Designing a nanobody against a PAC domain-containing protein

The surface this nanobody covers is built from a helix, the loop that follows it, and a strand with exposed backbone. It belongs to a PAC domain-containing protein from Actinomycetaceae, and the sequence used here may be one domain of that protein. All structures below are computed, and every statement about binding is a prediction drawn from a modeled interface, with nothing measured.

Target sequence: MEAAESEAIPREVISGEAISREDSEYVASFKPLVEFLGVALGESTEVVLHDVSDLDHSVIAIANSHVTQRTVGSPATDLMLRVLRAGEGTTADYLTGYEAITPGRARTLRSSTFFIRRRGRIIGMLCLNSDQTVLRQLDETVKKIAALYFPNPERRKEAPAEKPEILASSVADMKTAAMESVLSRYHVSVDHLTQAERLEVVRSLDEDGFFQLRGAVTDLALAMNLSEPTVYRYLRQARA

Starting nanobody: EVQLVESGGGLVQAGGSLRLSCVASGISIGGNLMAWYRQPPGNERDWVATITSGGAQYADSVKGRFTVSRDNAKNTLYLQMNSLEPEDTATYYCWDINNDIWGQGTLVTVSS

Here is the predicted structure of the unmutated complex.
């Protein structure tokens, strides 16, 4: 067998095959972790181990498979394919807390993926898929109950008149909190905001009803180191 | 048409700051896995930051200097870059991983 023969370059073929087998053995060593996490995290969290050597049949272990109805031998996901294409340089070690869906199902899942690497390459992935339907339903119920017990302007008007000092202090605190909430999104001092960012600050506050408060324009102008006419100009643009 | 458009790049001296924006059209980025990557001249794309509803992750080389955020109402992803160094010179790309859409990139040049 001569070196020009396909079989006569056996070192490169053998090394490639040996590396792929060794990679698959390393990925397979994570199988006990799948079982452990499946028990530890509860039945609403599916745990899936993927080997990227065969993307058509990448699932090599799964726990709580009822969450997505996948099985061993199920294929790679579209997310896996995208991450593998992007991973020629440096990549994150894991991704957490992102939304995933199952095709043809009404379930929204909260997903996380840990990347299994060898020699700088992703060779496997350990995925968690959590069905949070019941938790979301509970959260919505708690929010509805809380809304029944928090005062609103109409219901407070049926109560005895509030002391003016308390109301004024509460309004001032509310304005400060609203401005800080919107401005904190930008992680820069107000002097470094661009014109487009200033407009968005004004738009966000307007959508929240901030400018219905007495003195709102004055307070925002002071907080942003702008003139009142400038704030009015942004407000007109935001409402256009 | 579905696209991501980066802006805010430019020339800045070392120690300076820039803020990159990535505006999405035709898709909603809320809840999606979004990332910033950068490609230095003549090199591979490197991961910079990822953001999910659960928080943000950063490459070690930018931790403490860069901050990723998003505004779902504006359908926009941001990268605030502070304390810039010459090695931060690259074309910066945003990526919507769920929809497999990359922006065209915005060039950041950090001079010494």
């Amino acid at each position: 067998m001569e070196a020009a023969e396909s079989e006569a370059i056996p070192r490169e073929v053998i090394s490639g095959e040996a590396i792929s087998r060794e990679d698959s053995e390393y990925v397979a060593s994570f199988k006990p972790l799948v079982e452990f996490l499946g028990v530890a995290l509860g039945e609403s969290t599916e745990v899936v181990l993927h080997d990227v050597s065969d993307l058509d049949h990448s699932v090599i272990a799964i726990a709580n498979s009822h969450v997505t109805q996948r099985t061993v031998g199920s294929p790679a996901t579209d997310l896996m394919l995208r991450v593998l294409r992007a991973g020629e340089g440096t990549t994150a070690d894991y991704l957490t807390g992102y939304e995933a869906i199952t095709p043809g199902r009404a379930r929204t899942l909260r997903s996380s993926t840990f990347f299994i690497r060898r020699r700088g390459r992703i060779i496997g992935m350990l995925c968690l898929n959590s069905d949070q339907t019941v938790l979301r339903q509970l959260d919505e119920t708690v929010k509805k109950i809380a809304a029944l017990y928090f005062p609103n302007p109409e219901r407070r008007k049926e109560a005895p008149a509030e002391k003016p000092e308390i109301l004024a202090s509460s309004v001032a605190d509310m304005k400060t909190a609203a401005m800080e909430s919107v401005l904190s999104r930008y992680h820069v001092s107000v002097d470094h905001l661009t014109q487009a960012e200033r407009l968005e600050v004004v738009r966000s506050l307007d959508e929240d009803g901030f400018f219905q408060l007495r003195g709102a324009v004055t307070d925002l102008a002071l907080a942003m180191n702008l003139s009142e006419p400038t704030v009015y100009r942004y407000l007109r643009q935001a409402r256009a | 048409e579905v696209q991501l458009v980066e802006s805010g790049g430019g020339l800045v001296q070392a120690g300076g700051s820039l803020r990159l924006s990535c505006v999405a059209s035709g898709i909603s980025i809320g809840g999606n896995l979004m990332a910033w990557y950068r490609q230095p001249p003549g090199n591979e794309r490197d991961w910079v930051a990822t953001i999910t509803s659960g928080g943000a992750q950063y490459a070690d080389s930018v931790k403490g200097r860069f901050t990723v955020s998003r505004d779902n109402a504006k359908n926009t992803l941001y990268l605030q870059m502070n304390s810039l160094e010459p090695e931060d010179t690259a074309t910066y790309y945003c990526w919507d991983i769920n929809n497999d859409i990359w922006g065209q990139g915005t060039l950041v040049t950090v001079s010494s």

Residues are numbered sequentially along each chain, without an antibody numbering scheme. In the starting model, the binder's CDR3 lies against the helix, where its Asp100 forms a salt bridge with target Arg85. Framework residue Trp47 meets the target loop around Thr90, CDR2 hydrogen-bonds to the strand, and Leu33 in CDR1 rests on target Leu79 and Tyr98. Each mutant carries one swap and is compared with the working design, meaning the best design so far.

Gln57Tyr, in CDR2, is predicted to stabilize the complex greatly. The glutamine lies against target Tyr94 and hydrogen-bonds to its backbone. The tyrosine spreads across target Ala92, Tyr94 and Leu95 and bonds to the backbone of Thr96. The binder also shifts, giving up hydrogen bonds between its Trp47 and target Thr90 while pairing the backbones of its Gly31 and Ser53 with those of target Glu99 and Gly97. Tyrosine probably suits this spot because it can both cover a nonpolar patch and satisfy a polar backbone group. This mutant becomes the working design.

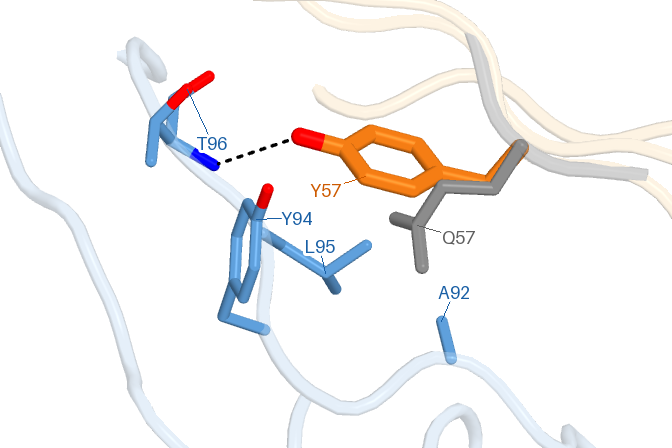
Gln57Tyr beside target Ala92, Tyr94, Leu95 and Thr96, with the old side chain in gray, the new one in orange and target residues in blue. Throughout, dashed lines are the polar contacts of just the one model drawn; a bond that most other predictions lack is treated as absent in the text.

Tyr57Arg, at the same position, is predicted to destabilize the complex. In a shifted pose, the arginine turns toward the target loop, bonding to the backbones of Gly89 and Thr91 and forming a salt bridge with Asp93, though it also comes near the like charge of target Arg117. The tyrosine's contacts with the strand disappear, as do the hydrogen bonds from binder Gly31 and Thr52. New polar contacts around the loop apparently do not repay what is lost along the strand, and Tyr57 stays.

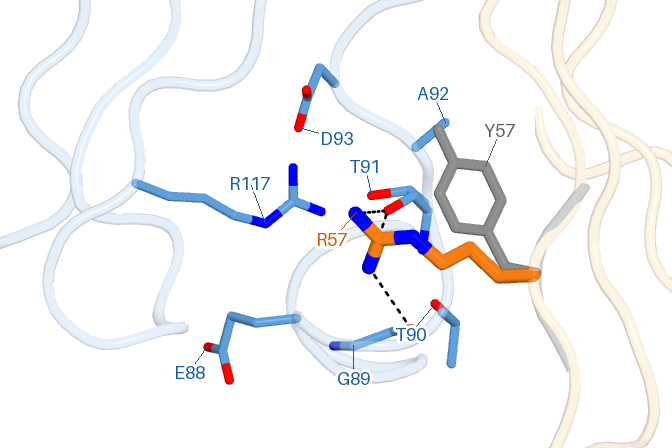
Tyr57Arg with target residues Glu88 through Asp93 and Arg117.

With Leu33Ile, in CDR1, the prediction is a strongly destabilized complex. Leucine sits against target Leu95 and Tyr98, and isoleucine keeps both while adding Leu79. Elsewhere some contacts are gained, but binder Ser53 loses a hydrogen bond to target Gly97 and binder Thr52 no longer rests on target Thr96. Isoleucine branches closer to the backbone, which may disturb neighboring CDR2, although the contacts do not fully explain so large an effect. The leucine is retained.

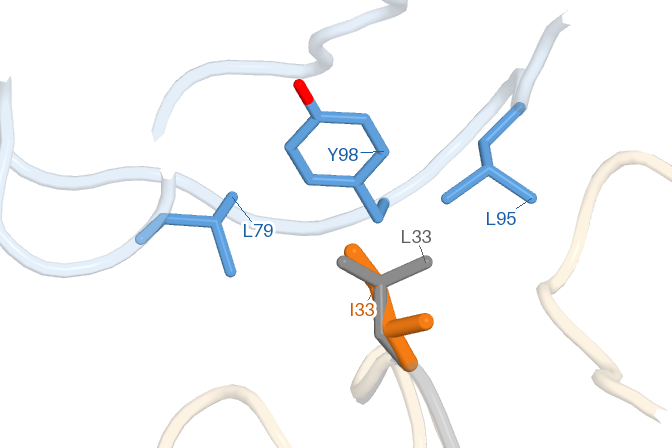
Leu33Ile among target Leu79, Leu95 and Tyr98.

Ser53Asp, in CDR2, is predicted to stabilize the complex. Serine bonds to the backbone of target Gly97 through both its own backbone and its side chain, whereas aspartate keeps only the backbone bond. The pose adjusts, bringing binder Ile97 against target Ala86. Target Arg110 is nearby and might favor a negative charge, but the model shows no salt bridge, so the reason remains uncertain. The working design is now Gln57Tyr + Ser53Asp.

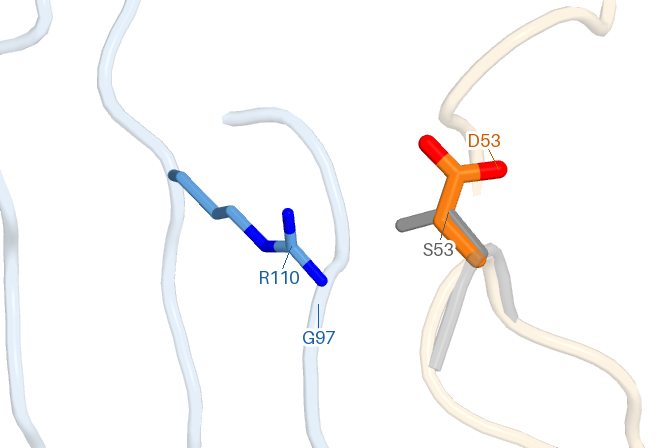
Ser53Asp near target Gly97 and Arg110.

Gly30Ser, in CDR1, leaves the predicted stability about the same. The glycine only grazes target Glu99, and the serine does no more. At the rim of the interface, a small added side chain seems to have little to engage. The swap is not carried forward.

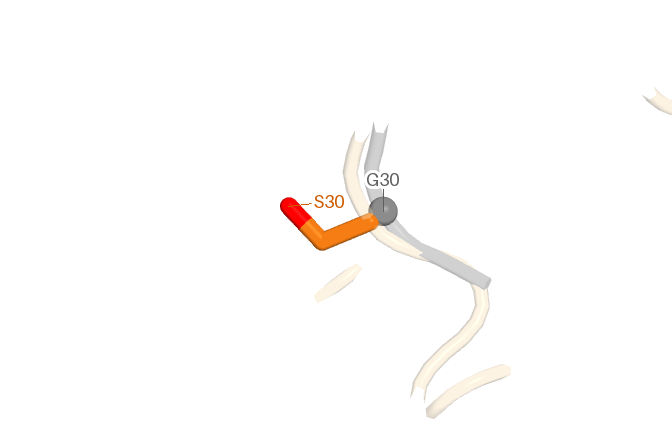
Gly30Ser, with no target residue close enough to be drawn.

In CDR3, Ile97Trp is predicted to destabilize the complex severely. The isoleucine fits against Arg82 and Ala86 on the target helix. Tryptophan preserves the hydrogen bond from its backbone to Arg82, but its side chain lies on target Val83 instead. The binder moves, and its Trp95 loses contact with target Arg85. The large indole ring is probably too bulky to let CDR3 sit as before, so the working design keeps isoleucine.

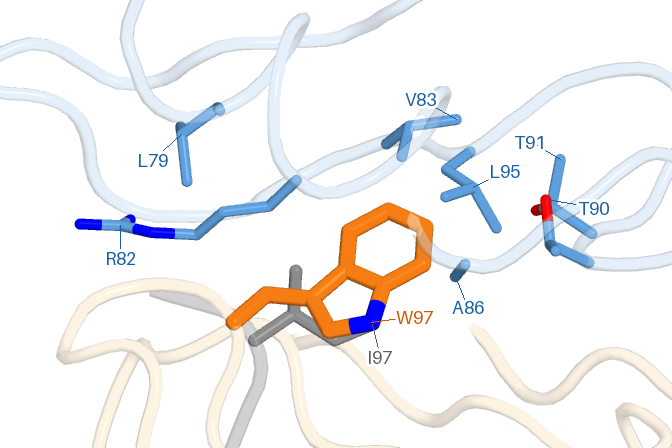
Ile97Trp with surrounding target residues, including Leu79, Arg82, Val83 and Ala86.

Tyr57Ser brings a large predicted destabilization. The mutant cannot be placed on the target with confidence, so there are no new contacts to interpret. Serine retains a hydroxyl but is far too short to span target Ala92, Tyr94 and Leu95 as the ring does. This suggests that a hydroxyl alone cannot stand in for the tyrosine, which remains in place.

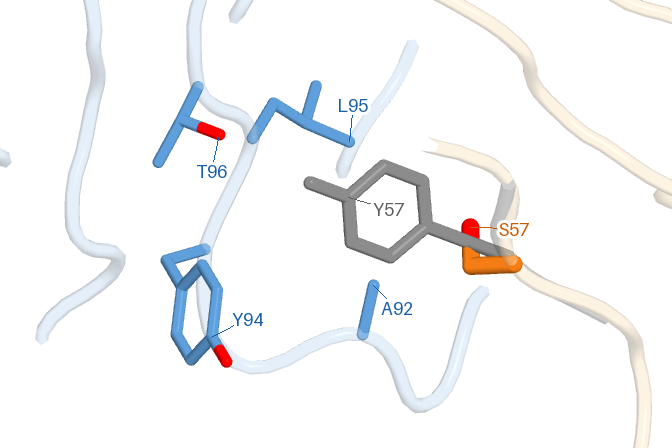
Tyr57Ser laid onto the working design's pose, beside target Ala92, Tyr94, Leu95 and Thr96.

Leu33Pro is predicted to destabilize the complex sharply, and modeling finds no reliable arrangement of the two proteins. Proline lacks the reach that lets leucine touch target Leu95 and Tyr98. It also restricts the backbone and removes an amide hydrogen, so it may distort the end of CDR1. Leucine is kept.

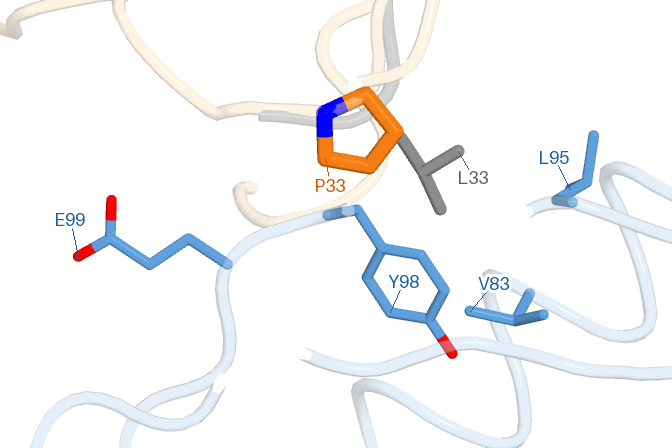
Leu33Pro laid onto the working design's pose, with target Val83, Leu95, Tyr98 and Glu99.

For Asn98Asp, in CDR3, the complex is predicted to be far less stable. The asparagine links two parts of the target, bonding through its backbone to Arg82 on the helix and through its side chain to the backbone of Glu99 on the strand. The mutant has no dependable pose. Aspartate has nearly the same shape, but its side chain cannot donate a hydrogen bond and would bring negative charge near a glutamate. Either could account for the result, and the swap is dropped.

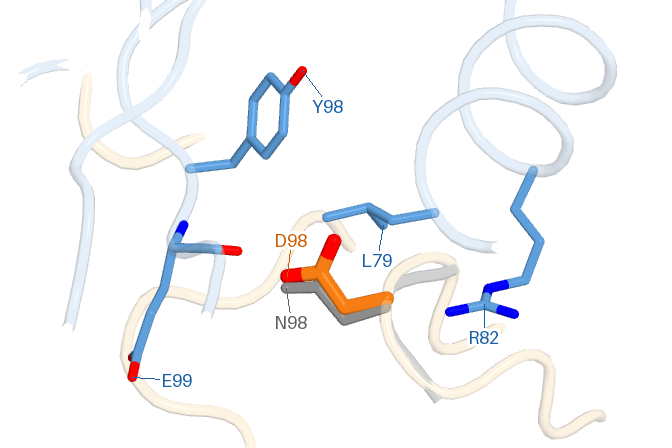
Asn98Asp laid onto the working design's pose, with target Leu79, Arg82, Tyr98 and Glu99.

Gly55Asp, in CDR2, is predicted to be roughly neutral. Glycine hardly reaches target Thr96, while aspartate hydrogen-bonds to it. As the pose shifts, binder Thr52 and Asp53 settle against target Gly97, but binder Gly54 loses its backbone bond to Thr96. The gains and the loss plausibly cancel, a reminder to judge a new bond together with its effect on neighbors. The working design is unchanged.

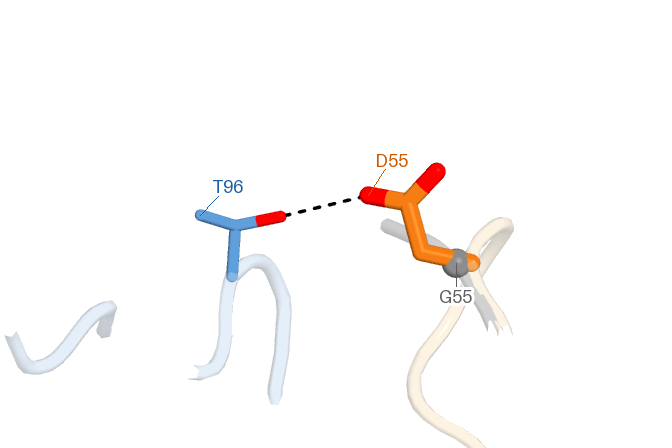
Gly55Asp next to target Thr96.

Tyr58Phe makes no appreciable difference to predicted stability. Either ring at this CDR2 position only brushes target Thr91, so the hydroxyl that is removed appears to contribute little to the interface. Adjacent binder residues, here Tyr57 and Tyr58, can have very different roles. The swap is not adopted.

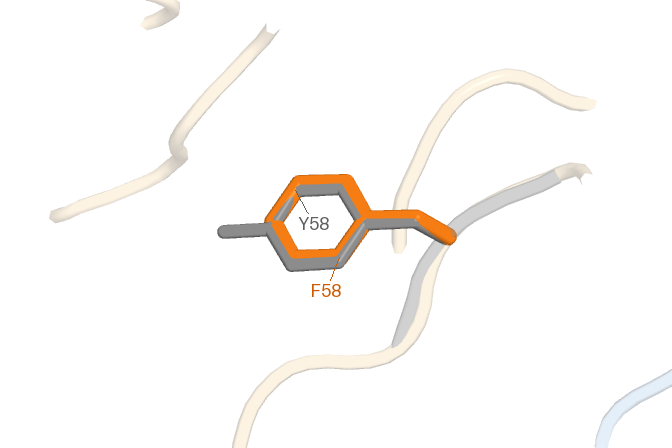
Tyr58Phe, with no target residue near enough to be shown.

Asp100Thr, in CDR3, is predicted to destabilize the complex greatly. The aspartate lies against target Arg82 and forms a salt bridge with Arg85, placing a negative charge at a positive patch of the helix. With threonine, the binder's position cannot be established. Loss of the charge pairing is a likely cause, though the branched shape of threonine could also matter. Aspartate stays.

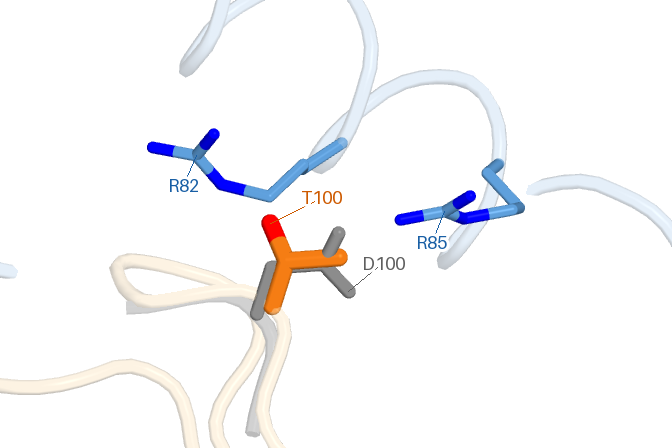
Asp100Thr laid onto the working design's pose, facing target Arg82 and Arg85.

Asp100Gln also gives a large predicted destabilization, again without a trustworthy pose. Glutamine is flexible and can form hydrogen bonds, but it cannot replace the salt bridge to target Arg85. Since two differently shaped neutral residues fare alike, charge is the simplest explanation, and the working design retains Asp100.

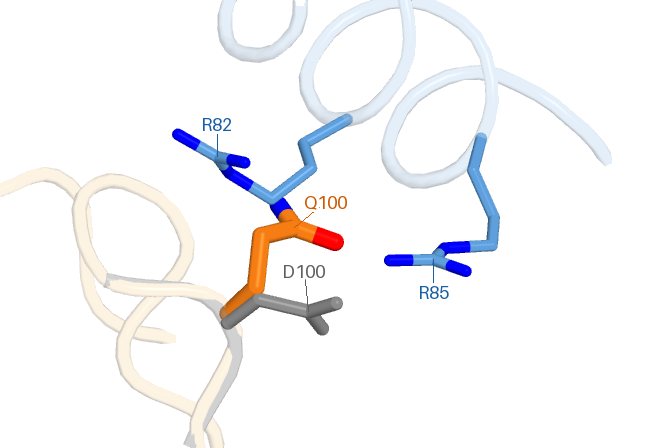
Asp100Gln laid onto the working design's pose, facing target Arg82 and Arg85.

Tyr57Leu is predicted to leave the complex much less stable. Leucine still touches target Ala92 and Leu95, but it loses the contact with Tyr94 and the hydrogen bond to the Thr96 backbone. The pose shifts, and binder Ile97 comes away from target Ala86. Taken with the serine mutant, this suggests that the site needs broad nonpolar coverage and a hydrogen bond together. Tyrosine is kept.

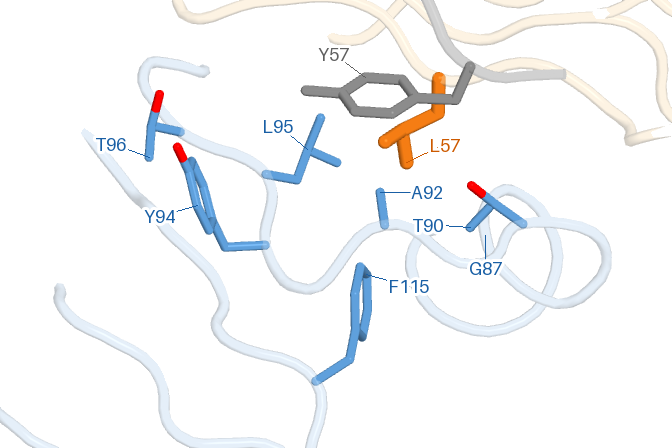
Tyr57Leu with nearby target residues, including Ala92, Tyr94, Leu95 and Thr96.

Thr52Ile, in CDR2, is predicted to destabilize the complex heavily. Threonine hydrogen-bonds to the backbone of target Thr96, and the mutant yields no convincing placement. Isoleucine is similarly branched but larger and has no hydroxyl, so it probably crowds the strand while leaving a backbone group without its partner. The swap is set aside.

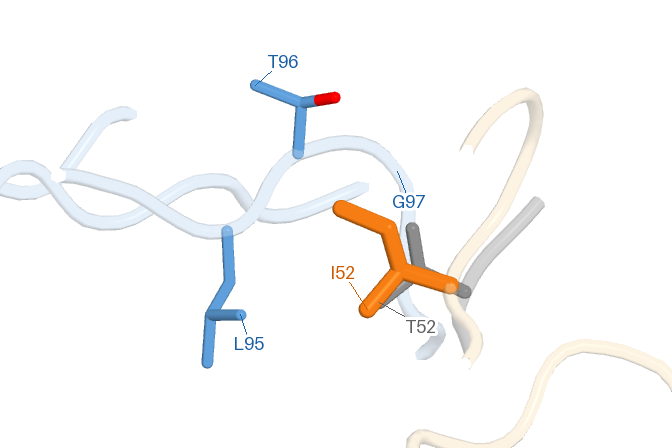
Thr52Ile laid onto the working design's pose, along target Leu95, Thr96 and Gly97.

Gly54Phe, in the same loop, is predicted to destabilize the complex. The glycine makes a backbone-to-backbone hydrogen bond with target Thr96. Phenylalanine trades this for contact with target Thr96, Gly97 and Arg110, and the binder moves. Over at the helix, binder Ile97 leaves target Ala86 and binder Asp100 loses its salt bridge to target Arg85. Added bulk in one place seems to cost useful contacts in another, and glycine is retained.

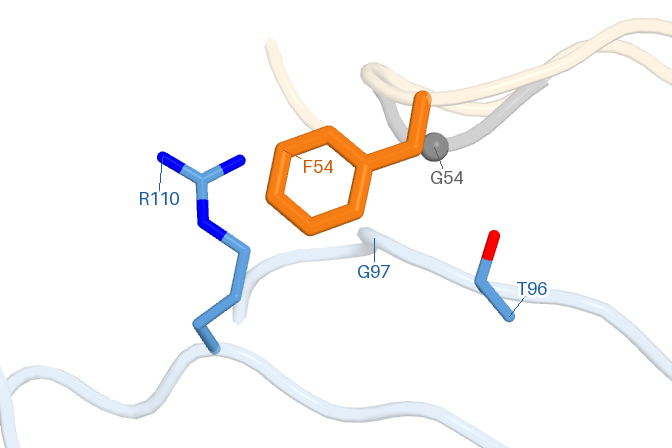
Gly54Phe beside target Thr96, Gly97 and Arg110.

The best design overall is Gln57Tyr + Ser53Asp. It is predicted to form a far more stable complex than the starting nanobody, with moderate confidence in the modeled interface.

Final sequence: EVQLVESGGGLVQAGGSLRLSCVASGISIGGNLMAWYRQPPGNERDWVATITDGGAYYADSVKGRFTVSRDNAKNTLYLQMNSLEPEDTATYYCWDINNDIWGQGTLVTVSS

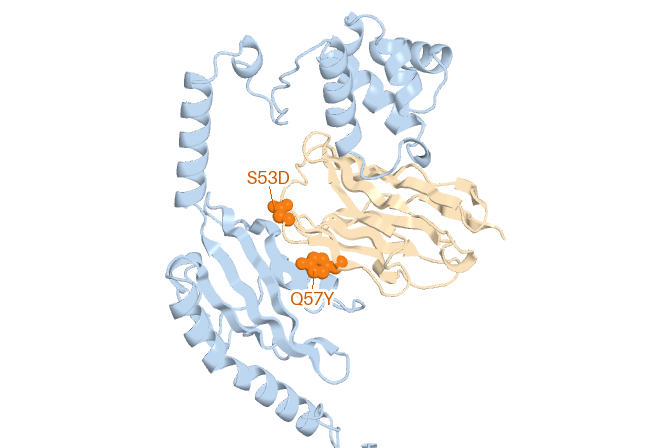
The whole final complex, with the target in pale blue, the binder in pale orange and the Gln57Tyr and Ser53Asp side chains as orange spheres.

The predictions favor a binder that holds the target's strand and helix at once. Along the strand, they favor tyrosine at binder position 57 for its ring and hydroxyl, a small hydrogen-bonding threonine at 52, aspartate over serine at 53, glycine at 54, and leucine at 33 against target Leu95 and Tyr98. At the helix, they favor the moderate nonpolar bulk of binder Ile97, the neutral amide of Asn98, and the negative charge of Asp100 facing target Arg82 and Arg85. Binder positions 30, 55 and 58 tolerate the swaps tried without benefiting. The changes to avoid, on these predictions, are large rings at 54 or 97, isoleucine or proline at 33, an acid at 98, a neutral residue at 100, and swaps at 52 or 57 that give up their hydrogen bonds to the target's Thr96 backbone.